# Designing a minibinder against a DUF6922 protein from Echinicola

The surface that the binder covers on this target, a DUF6922 domain-containing protein from Echinicola, mixes aromatic and charged side chains and takes in helices, loops and the C-terminal tail. The binder is an 86-residue miniprotein with three strands and two helices.

Target sequence: MKPIKSNTTYPNLPQRLFWDFDFDKLDWDKSYRTVIERVIERGTKTEWTEMTRYYGKNLIKSTLKNEINYLPKYAIDLVEQNFGLKRTQLKCYKKTQSRHQHWL

Starting binder: GEIRVRLRIDPYLDEDGRIYTKYYVEAERGGEILYFSFETYDTKSSPLEILRKARKKAEKNREYVPDKEIEALDLLIKRLEEEEAN

Co-folded model of the target and the binder:
Amino acid sequence: MKPIKSNTTYPNLPQRLFWDFDFDKLDWDKSYRTVIERVIERGTKTEWTEMTRYYGKNLIKSTLKNEINYLPKYAIDLVEQNFGLKRTQLKCYKKTQSRHQHWL
Amino acid sequence: GEIRVRLRIDPYLDEDGRIYTKYYVEAERGGEILYFSFETYDTKSSPLEILRKARKKAEKNREYVPDKEIEALDLLIKRLEEEEAN
Repeated sequence: MKPIKSNTTYPNLPQRLFWDFDFDKLDWDKSYRTVIERVIERGTKTEWTEMTRYYGKNLIKSTLKNEINYLPKYAIDLVEQNFGLKRTQLKCYKKTQSRHQHWL
Repeated sequence: GEIRVRLRIDPYLDEDGRIYTKYYVEAERGGEILYFSFETYDTKSSPLEILRKARKKAEKNREYVPDKEIEALDLLIKRLEEEEAN
């Protein structure tokens, strides 16, 4: 018997985080980068727990380190507090330091 | 208080190799940060046109979009329109 991704219940995350998507067609596995980013930016504690249940900490940490190009400062603070990462390990922080965007 | 705004646009590849962009919108008002982000596959419109389209879509989905996020988008659009008008 070959391994099959378990029939883990899809994330119980609200449409409000993904209003710009066709929510009924959202592919939770292909869109992990966007889902992780949205929950970190806008999610409640319960929604963070649900994201972590579905994706696991390892995928979330890898995505933050290697794939997410921007987070607001408050979200970077939350990532450090909740995932044991230093901001210097985050792609978004390194890109902000090297590609400064000015306030208008 | 004083209002300032910031826009960041980053390209990404989806799992099928198609390019999309993510728009990150921040506004600061009296020490409060207002933040809004969205994605688009639109490769033809200008950034201001894309922001206006996002605003229309947010209005159609108003029940799901926090007022502060719409406000961040409105503040940025207003500032960019002012900048284009010089």

Every structure and every change in binding described here comes from calculation, not experiment.

At the start, the binder's first strand pairs with the target's tail at Leu104. Its sheet faces target Glu37, Glu41, Tyr70 and Trp103, and its first helix lies against target Trp19. Each mutant is made from the best design so far and compared with it. Substitutions are always in the binder.

## 1. Tyr35 to Trp

Tyr35, on strand 3, hydrogen-bonds to target Glu41 and rests against that residue, Tyr70 and Pro72. The Trp mutant comes out ahead in the prediction and becomes the best design so far. It keeps these contacts and also reaches target Leu71. The larger indole probably covers more of this patch while still offering a hydrogen-bond donor.

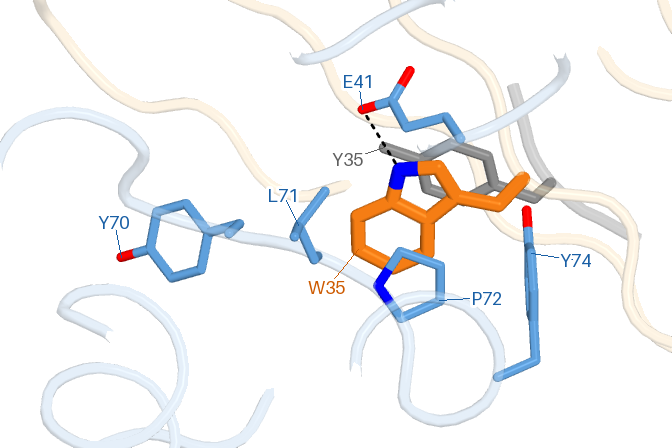
Tyr35 to Trp, with the old side chain gray, the new one orange, and target Glu41, Tyr70, Leu71, Pro72 and Tyr74 blue. Each close-up shows one of several predicted models, with close polar atoms joined by dashes; the text follows the consensus of the predictions, so the two can differ.

## 2. Glu69 to Ile

Glu69, in helix 2, hydrogen-bonds to target Trp19 and forms a salt bridge with target Arg42. The calculation favors Ile, which is carried forward. Ile only grazes those residues, but binder Ala54 now meets Trp19 and binder Arg79 meets target Leu104. Removing a charge beside the Trp19 ring may be worth more than the salt bridge.

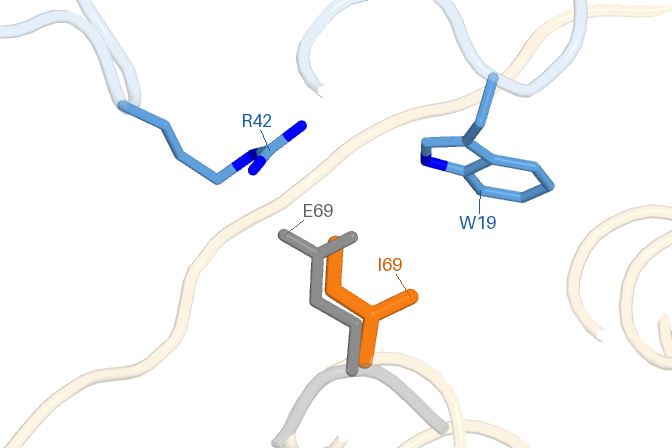
Glu69 to Ile, beside target Trp19 and Arg42.

## 3. Glu26 to Leu

Glu26, on strand 2, has no lasting contact with the target at this stage. With Leu, the mutant comes out behind in the prediction and is dropped. Leu leans on target Trp103, while binder Lys22 loses its hydrogen bond to target Thr34. The new nonpolar contact apparently cannot repay what is lost.

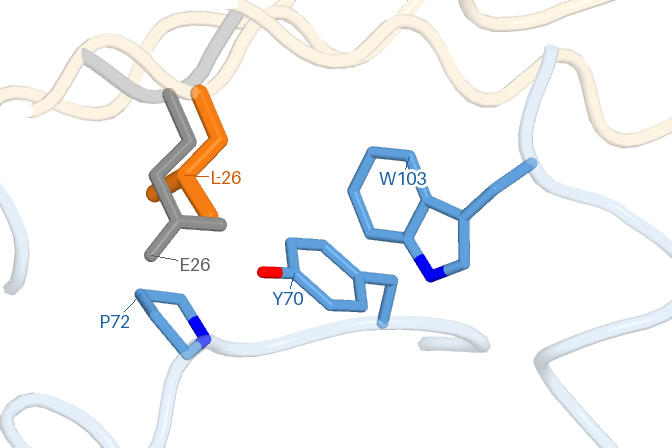
Glu26 to Leu, near target Tyr70, Pro72 and Trp103.

## 4. Ala58 to Glu

Ala58, in helix 1, sits against target Trp19. Glu is strongly disfavored by the calculation, so Ala stays. Glu still touches Trp19, but binder contacts with target Asp20 and Thr34 fall away. A long, charged side chain probably fits poorly where a methyl group meets the ring.

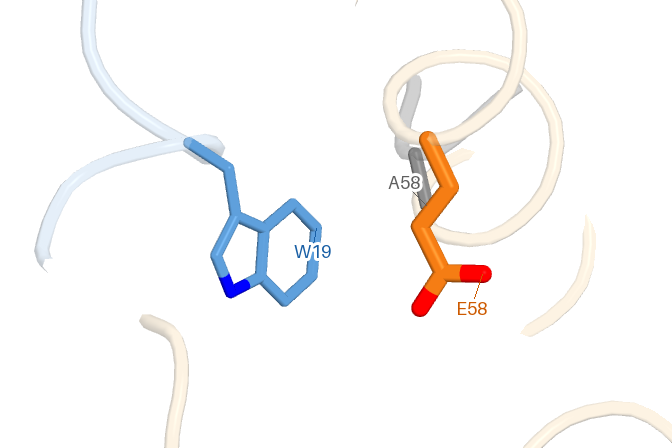
Ala58 to Glu, against target Trp19.

## 5. Phe38 to Arg

Phe38, on strand 3, lies against target Trp19 and Asp20. The Arg mutant falls far behind in the prediction and is discarded. It yields no reliable model of the complex, so its contacts are unknown. Losing the aromatic ring is a plausible cause.

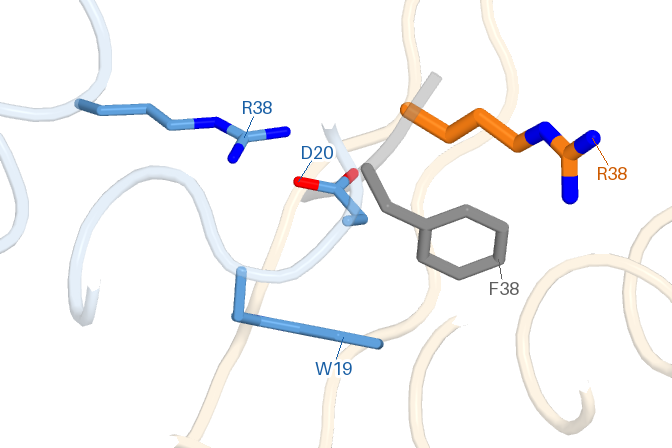
Phe38 to Arg, with target Trp19, Asp20 and Arg38.

## 6. Tyr12 to Arg and Glu83 to Gln

Tyr12, on strand 1, touches and hydrogen-bonds to target Asn69, while Glu83, in helix 2, has no stable target contact. The pair comes out ahead in the prediction, and both substitutions join the best design so far. Arg12 hydrogen-bonds to the backbone of target Glu67, despite approaching the like charge of target Arg33. Gln83 just brushes target Leu104. The new hydrogen bond may help, as may having less negative charge near the target's C-terminus, but neither substitution is tested alone.

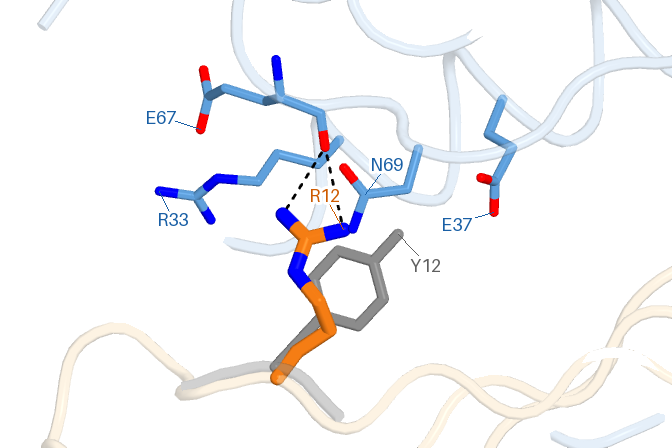
Tyr12 to Arg, among target Arg33, Glu37, Glu67 and Asn69.

## 7. Phe38 to Met

Phe38 still rests on target Trp19 and Asp20. The calculation strongly disfavors Met, and Phe is retained. Again, no dependable binding arrangement emerges. Since Met is nonpolar, hydrophobicity alone seems insufficient, and the flat, rigid ring probably matters.

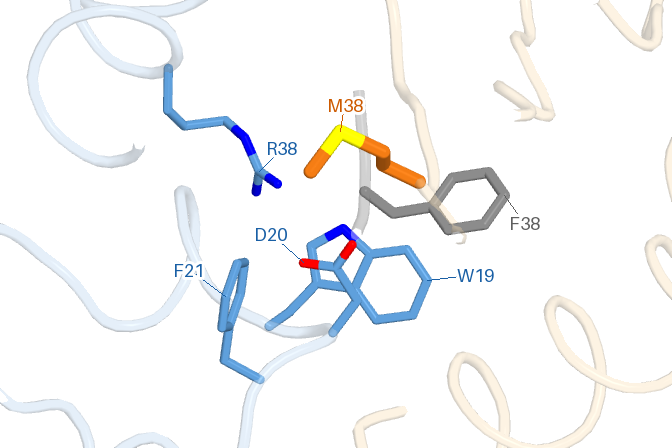
Phe38 to Met, with target Trp19, Asp20, Phe21 and Arg38.

## 8. Glu26 to Asn

In the best design so far, Glu26 touches target Trp103. Asn comes out behind in the prediction and is not kept. It also touches Trp103, but binder Arg6 loses its contact with target His102 and its hydrogen bond to the Gln101 backbone. Both Leu and Asn remove a negative charge, so the carboxylate may be useful, perhaps in organizing nearby binder arginines.

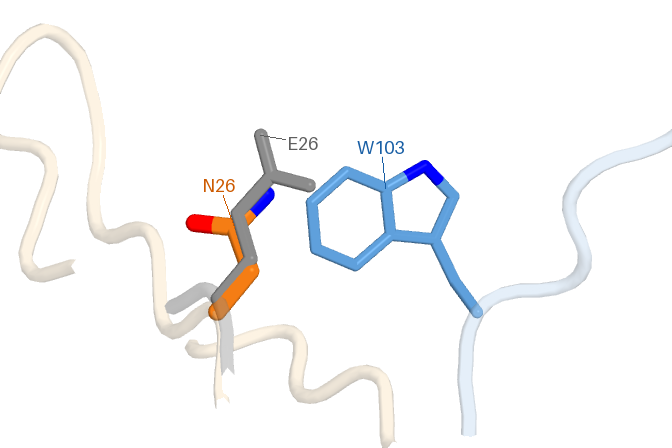
Glu26 to Asn, beside target Trp103.

## 9. Glu28 to Phe

Glu28, farther along strand 2, also lies against target Trp103. The Phe mutant is heavily disfavored by the calculation and set aside. The complex cannot be modelled with confidence, so contacts offer no explanation.

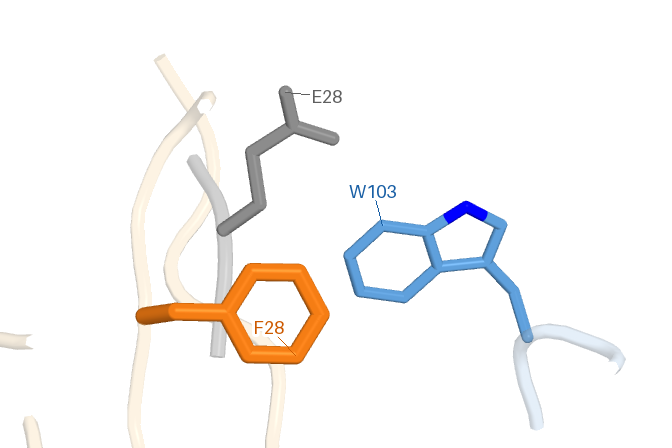
Glu28 to Phe near target Trp103, with the mutant laid onto the earlier design's pose.

## 10. Arg6 to Lys

Arg6, on strand 1, runs along target Gln101, His102 and Trp103 and hydrogen-bonds to the Gln101 backbone. Lys comes out about level in the prediction, so Arg stays. Lys touches the same residues without the hydrogen bond, suggesting that either long, basic side chain serves.

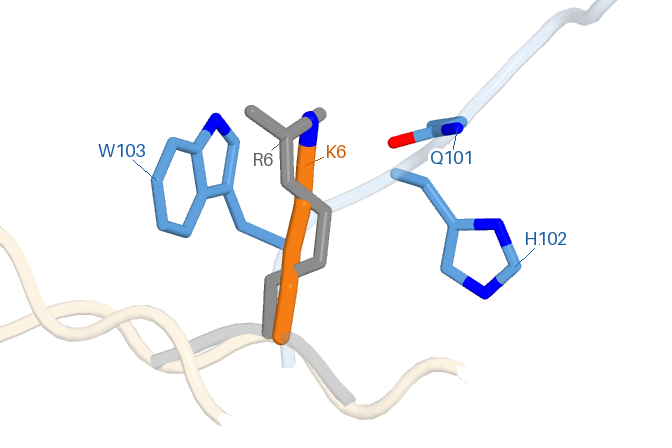
Arg6 to Lys, along target Gln101, His102 and Trp103.

## 11. Tyr24 to Ser and Glu26 to Leu

Tyr24, on strand 2, hydrogen-bonds to target Glu37 and lies against it and Tyr70. Glu26 touches target Trp103. This mutant comes out far behind in the prediction, and neither substitution is kept. Ser24 only skims Trp103, Leu26 rests on it, and the backbone pairing with target Leu104 shifts from binder Val5 to Leu7. Leu26 alone was less costly in an earlier design, which suggests that losing Tyr24 adds to the damage.

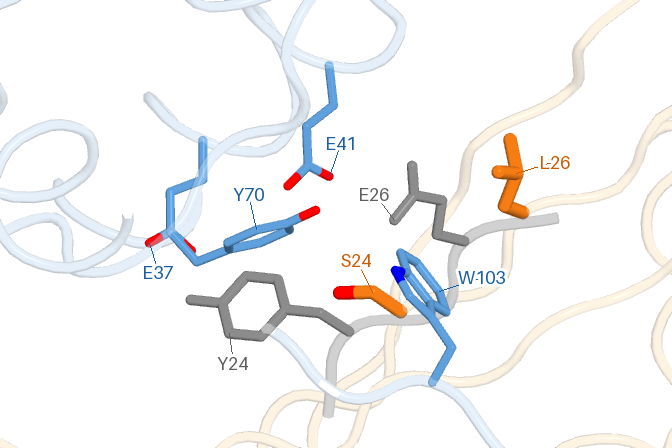
Tyr24 to Ser and Glu26 to Leu, with target Glu37, Glu41, Tyr70 and Trp103.

## 12. Phe38 to Trp and Leu80 to Asp

Phe38 contacts target Trp19 and Asp20, and Leu80, in helix 2, contacts target Leu104. The calculation disfavors the pair, leaving the best design so far unchanged. Trp38 keeps the contacts of Phe, consistent with a preference for a ring. Asp80 no longer holds Leu104, and binder Arg79 loses its hydrogen bond to that residue's backbone. A looser hold on the tail could explain the result, though Trp38 may contribute.

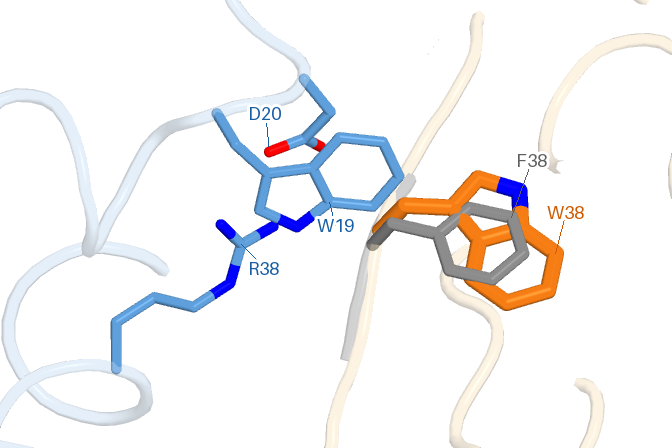
Phe38 to Trp, with target Trp19, Asp20 and Arg38.

## 13. Tyr24 to Arg and Glu39 to Lys

Tyr24 spans target Glu37 and Tyr70. Glu39, on strand 3, touches target Phe21 and Thr34, hydrogen-bonding to Thr34 and, through its backbone, to target Asp20. The mutant lands far behind in the prediction and is dropped. No trustworthy complex emerges. Losing the ring or reversing the charge near target Arg38 could each be responsible.

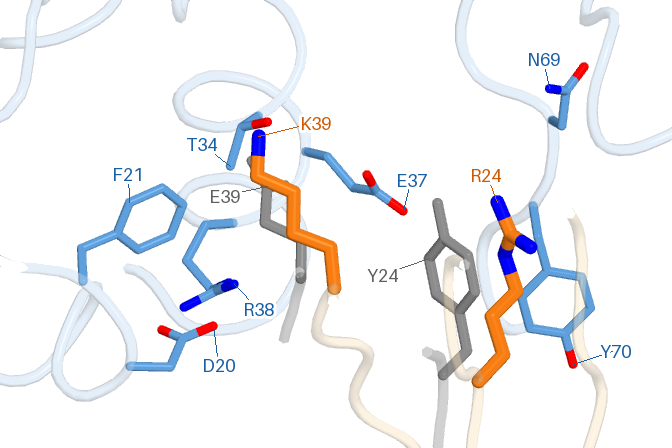
Glu39 to Lys and Tyr24 to Arg, with target Asp20, Phe21, Thr34, Glu37, Arg38 and Tyr70.

## 14. Tyr24 to Arg and Leu73 to Tyr

Tyr24 again starts against target Glu37 and Tyr70, while Leu73, in helix 2, scarcely reaches target Trp19. The pair is strongly disfavored by the calculation and discarded. The binder's placement is again uncertain. Arg24 is the shared suspect in this mutant and the previous one, although Tyr73 might also crowd the binder's core.

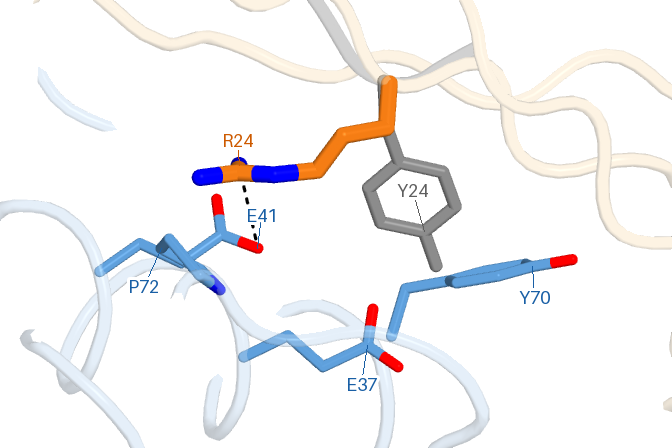
Tyr24 to Arg, near target Glu37, Glu41, Tyr70 and Pro72.

## 15. Glu15 to Gln

Glu15, in a binder loop, forms a salt bridge with target Arg33. The prediction is essentially unchanged with Gln, and Glu remains. Gln makes only glancing contact with target Asp29, Lys30, Tyr32 and Arg33. The salt bridge probably contributes little, as is common when water competes for the charges.

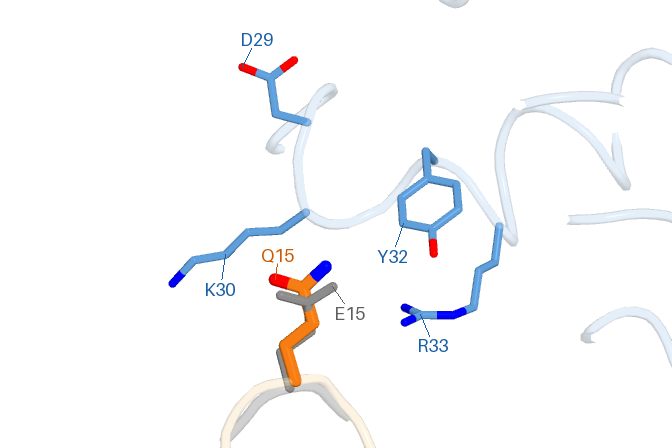
Glu15 to Gln, near target Asp29, Lys30, Tyr32 and Arg33.

## 16. Glu39 to Tyr and Asn61 to Thr

Glu39 engages target Asp20, Phe21 and Thr34, and Asn61, in helix 1, hydrogen-bonds to the backbone of target Trp19. Together the substitutions come out far behind in the prediction and are not adopted. Tyr39 retains only the Phe21 contact, Thr61 hardly reaches Trp19, and binder Ala54 loses touch with that ring. Lost hydrogen bonds are a likely cause, but the cost cannot be divided between the positions.

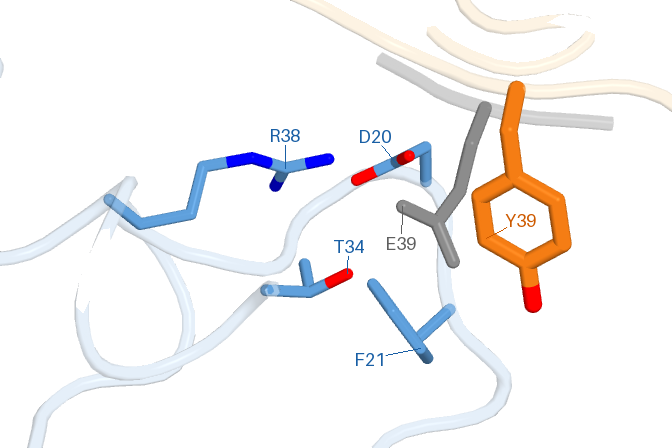
Glu39 to Tyr, with target Asp20, Phe21, Thr34 and Arg38.

## 17. Arg8 to Glu

Arg8, on strand 1, rests on target Tyr70. The calculation finds Glu about equal, so Arg is kept. Glu preserves that contact and gains a salt bridge with target Arg99, while binder Arg6 loses its His102 contact and its hydrogen bond to Gln101. These effects may cancel, or each may matter little.

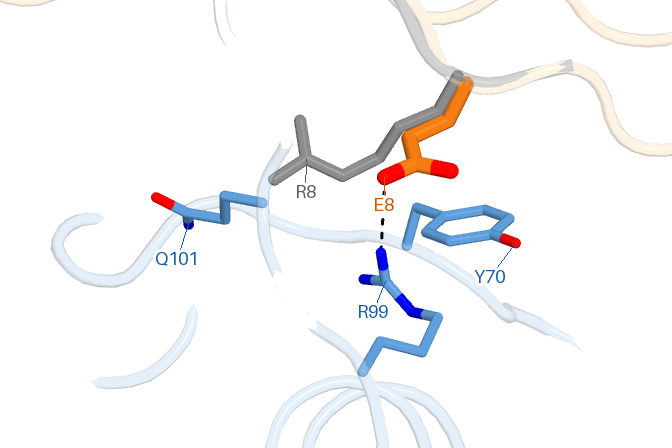
Arg8 to Glu, with target Tyr70, Arg99 and Gln101.

## The resulting design

The best design overall is mutant 6, which carries Tyr12 to Arg, Tyr35 to Trp, Glu69 to Ile and Glu83 to Gln. It comes out far ahead of the starting binder in the prediction, with a confidently modelled interface.

Final binder: GEIRVRLRIDPRLDEDGRIYTKYYVEAERGGEILWFSFETYDTKSSPLEILRKARKKAEKNREYVPDKIIEALDLLIKRLEEQEAN

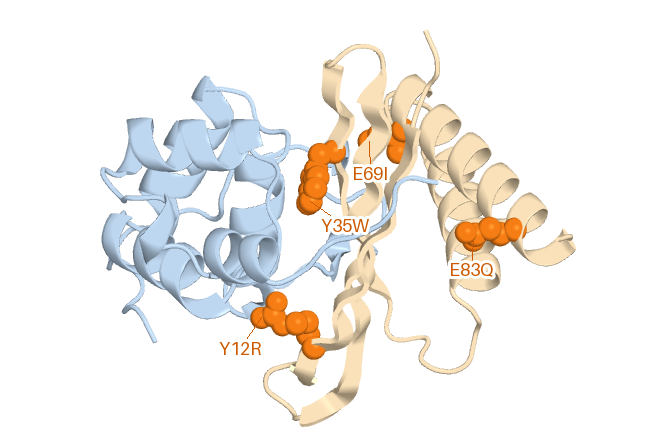
The final complex, with the target pale blue, the binder pale orange, and side chains that differ from the start as orange spheres.

## What the target wants from a binder

Around target Trp19, the predictions favor close, largely nonpolar packing, with Phe at binder position 38, small Ala at 58 and Ile rather than Glu at 69. Over target Glu41 and Tyr70 to Pro72, they favor a large aromatic hydrogen-bond donor, Trp35. Binder Tyr24, Glu39 and Asn61 seem worth keeping for their hydrogen bonds, and Leu80 for its contact with the tail, although each is changed only in combination. Likewise, Arg12 and Gln83 are supported only as a pair.

Near target Trp103, the predictions favor keeping binder Glu26 and Glu28, while tolerating Lys at 6. Glu at binder position 8 and Gln at 15 make little difference. The calculations argue against removing the ring at 38, placing an acid at 58, or adding hydrophobic bulk at 26 or 28 merely because a tryptophan is nearby.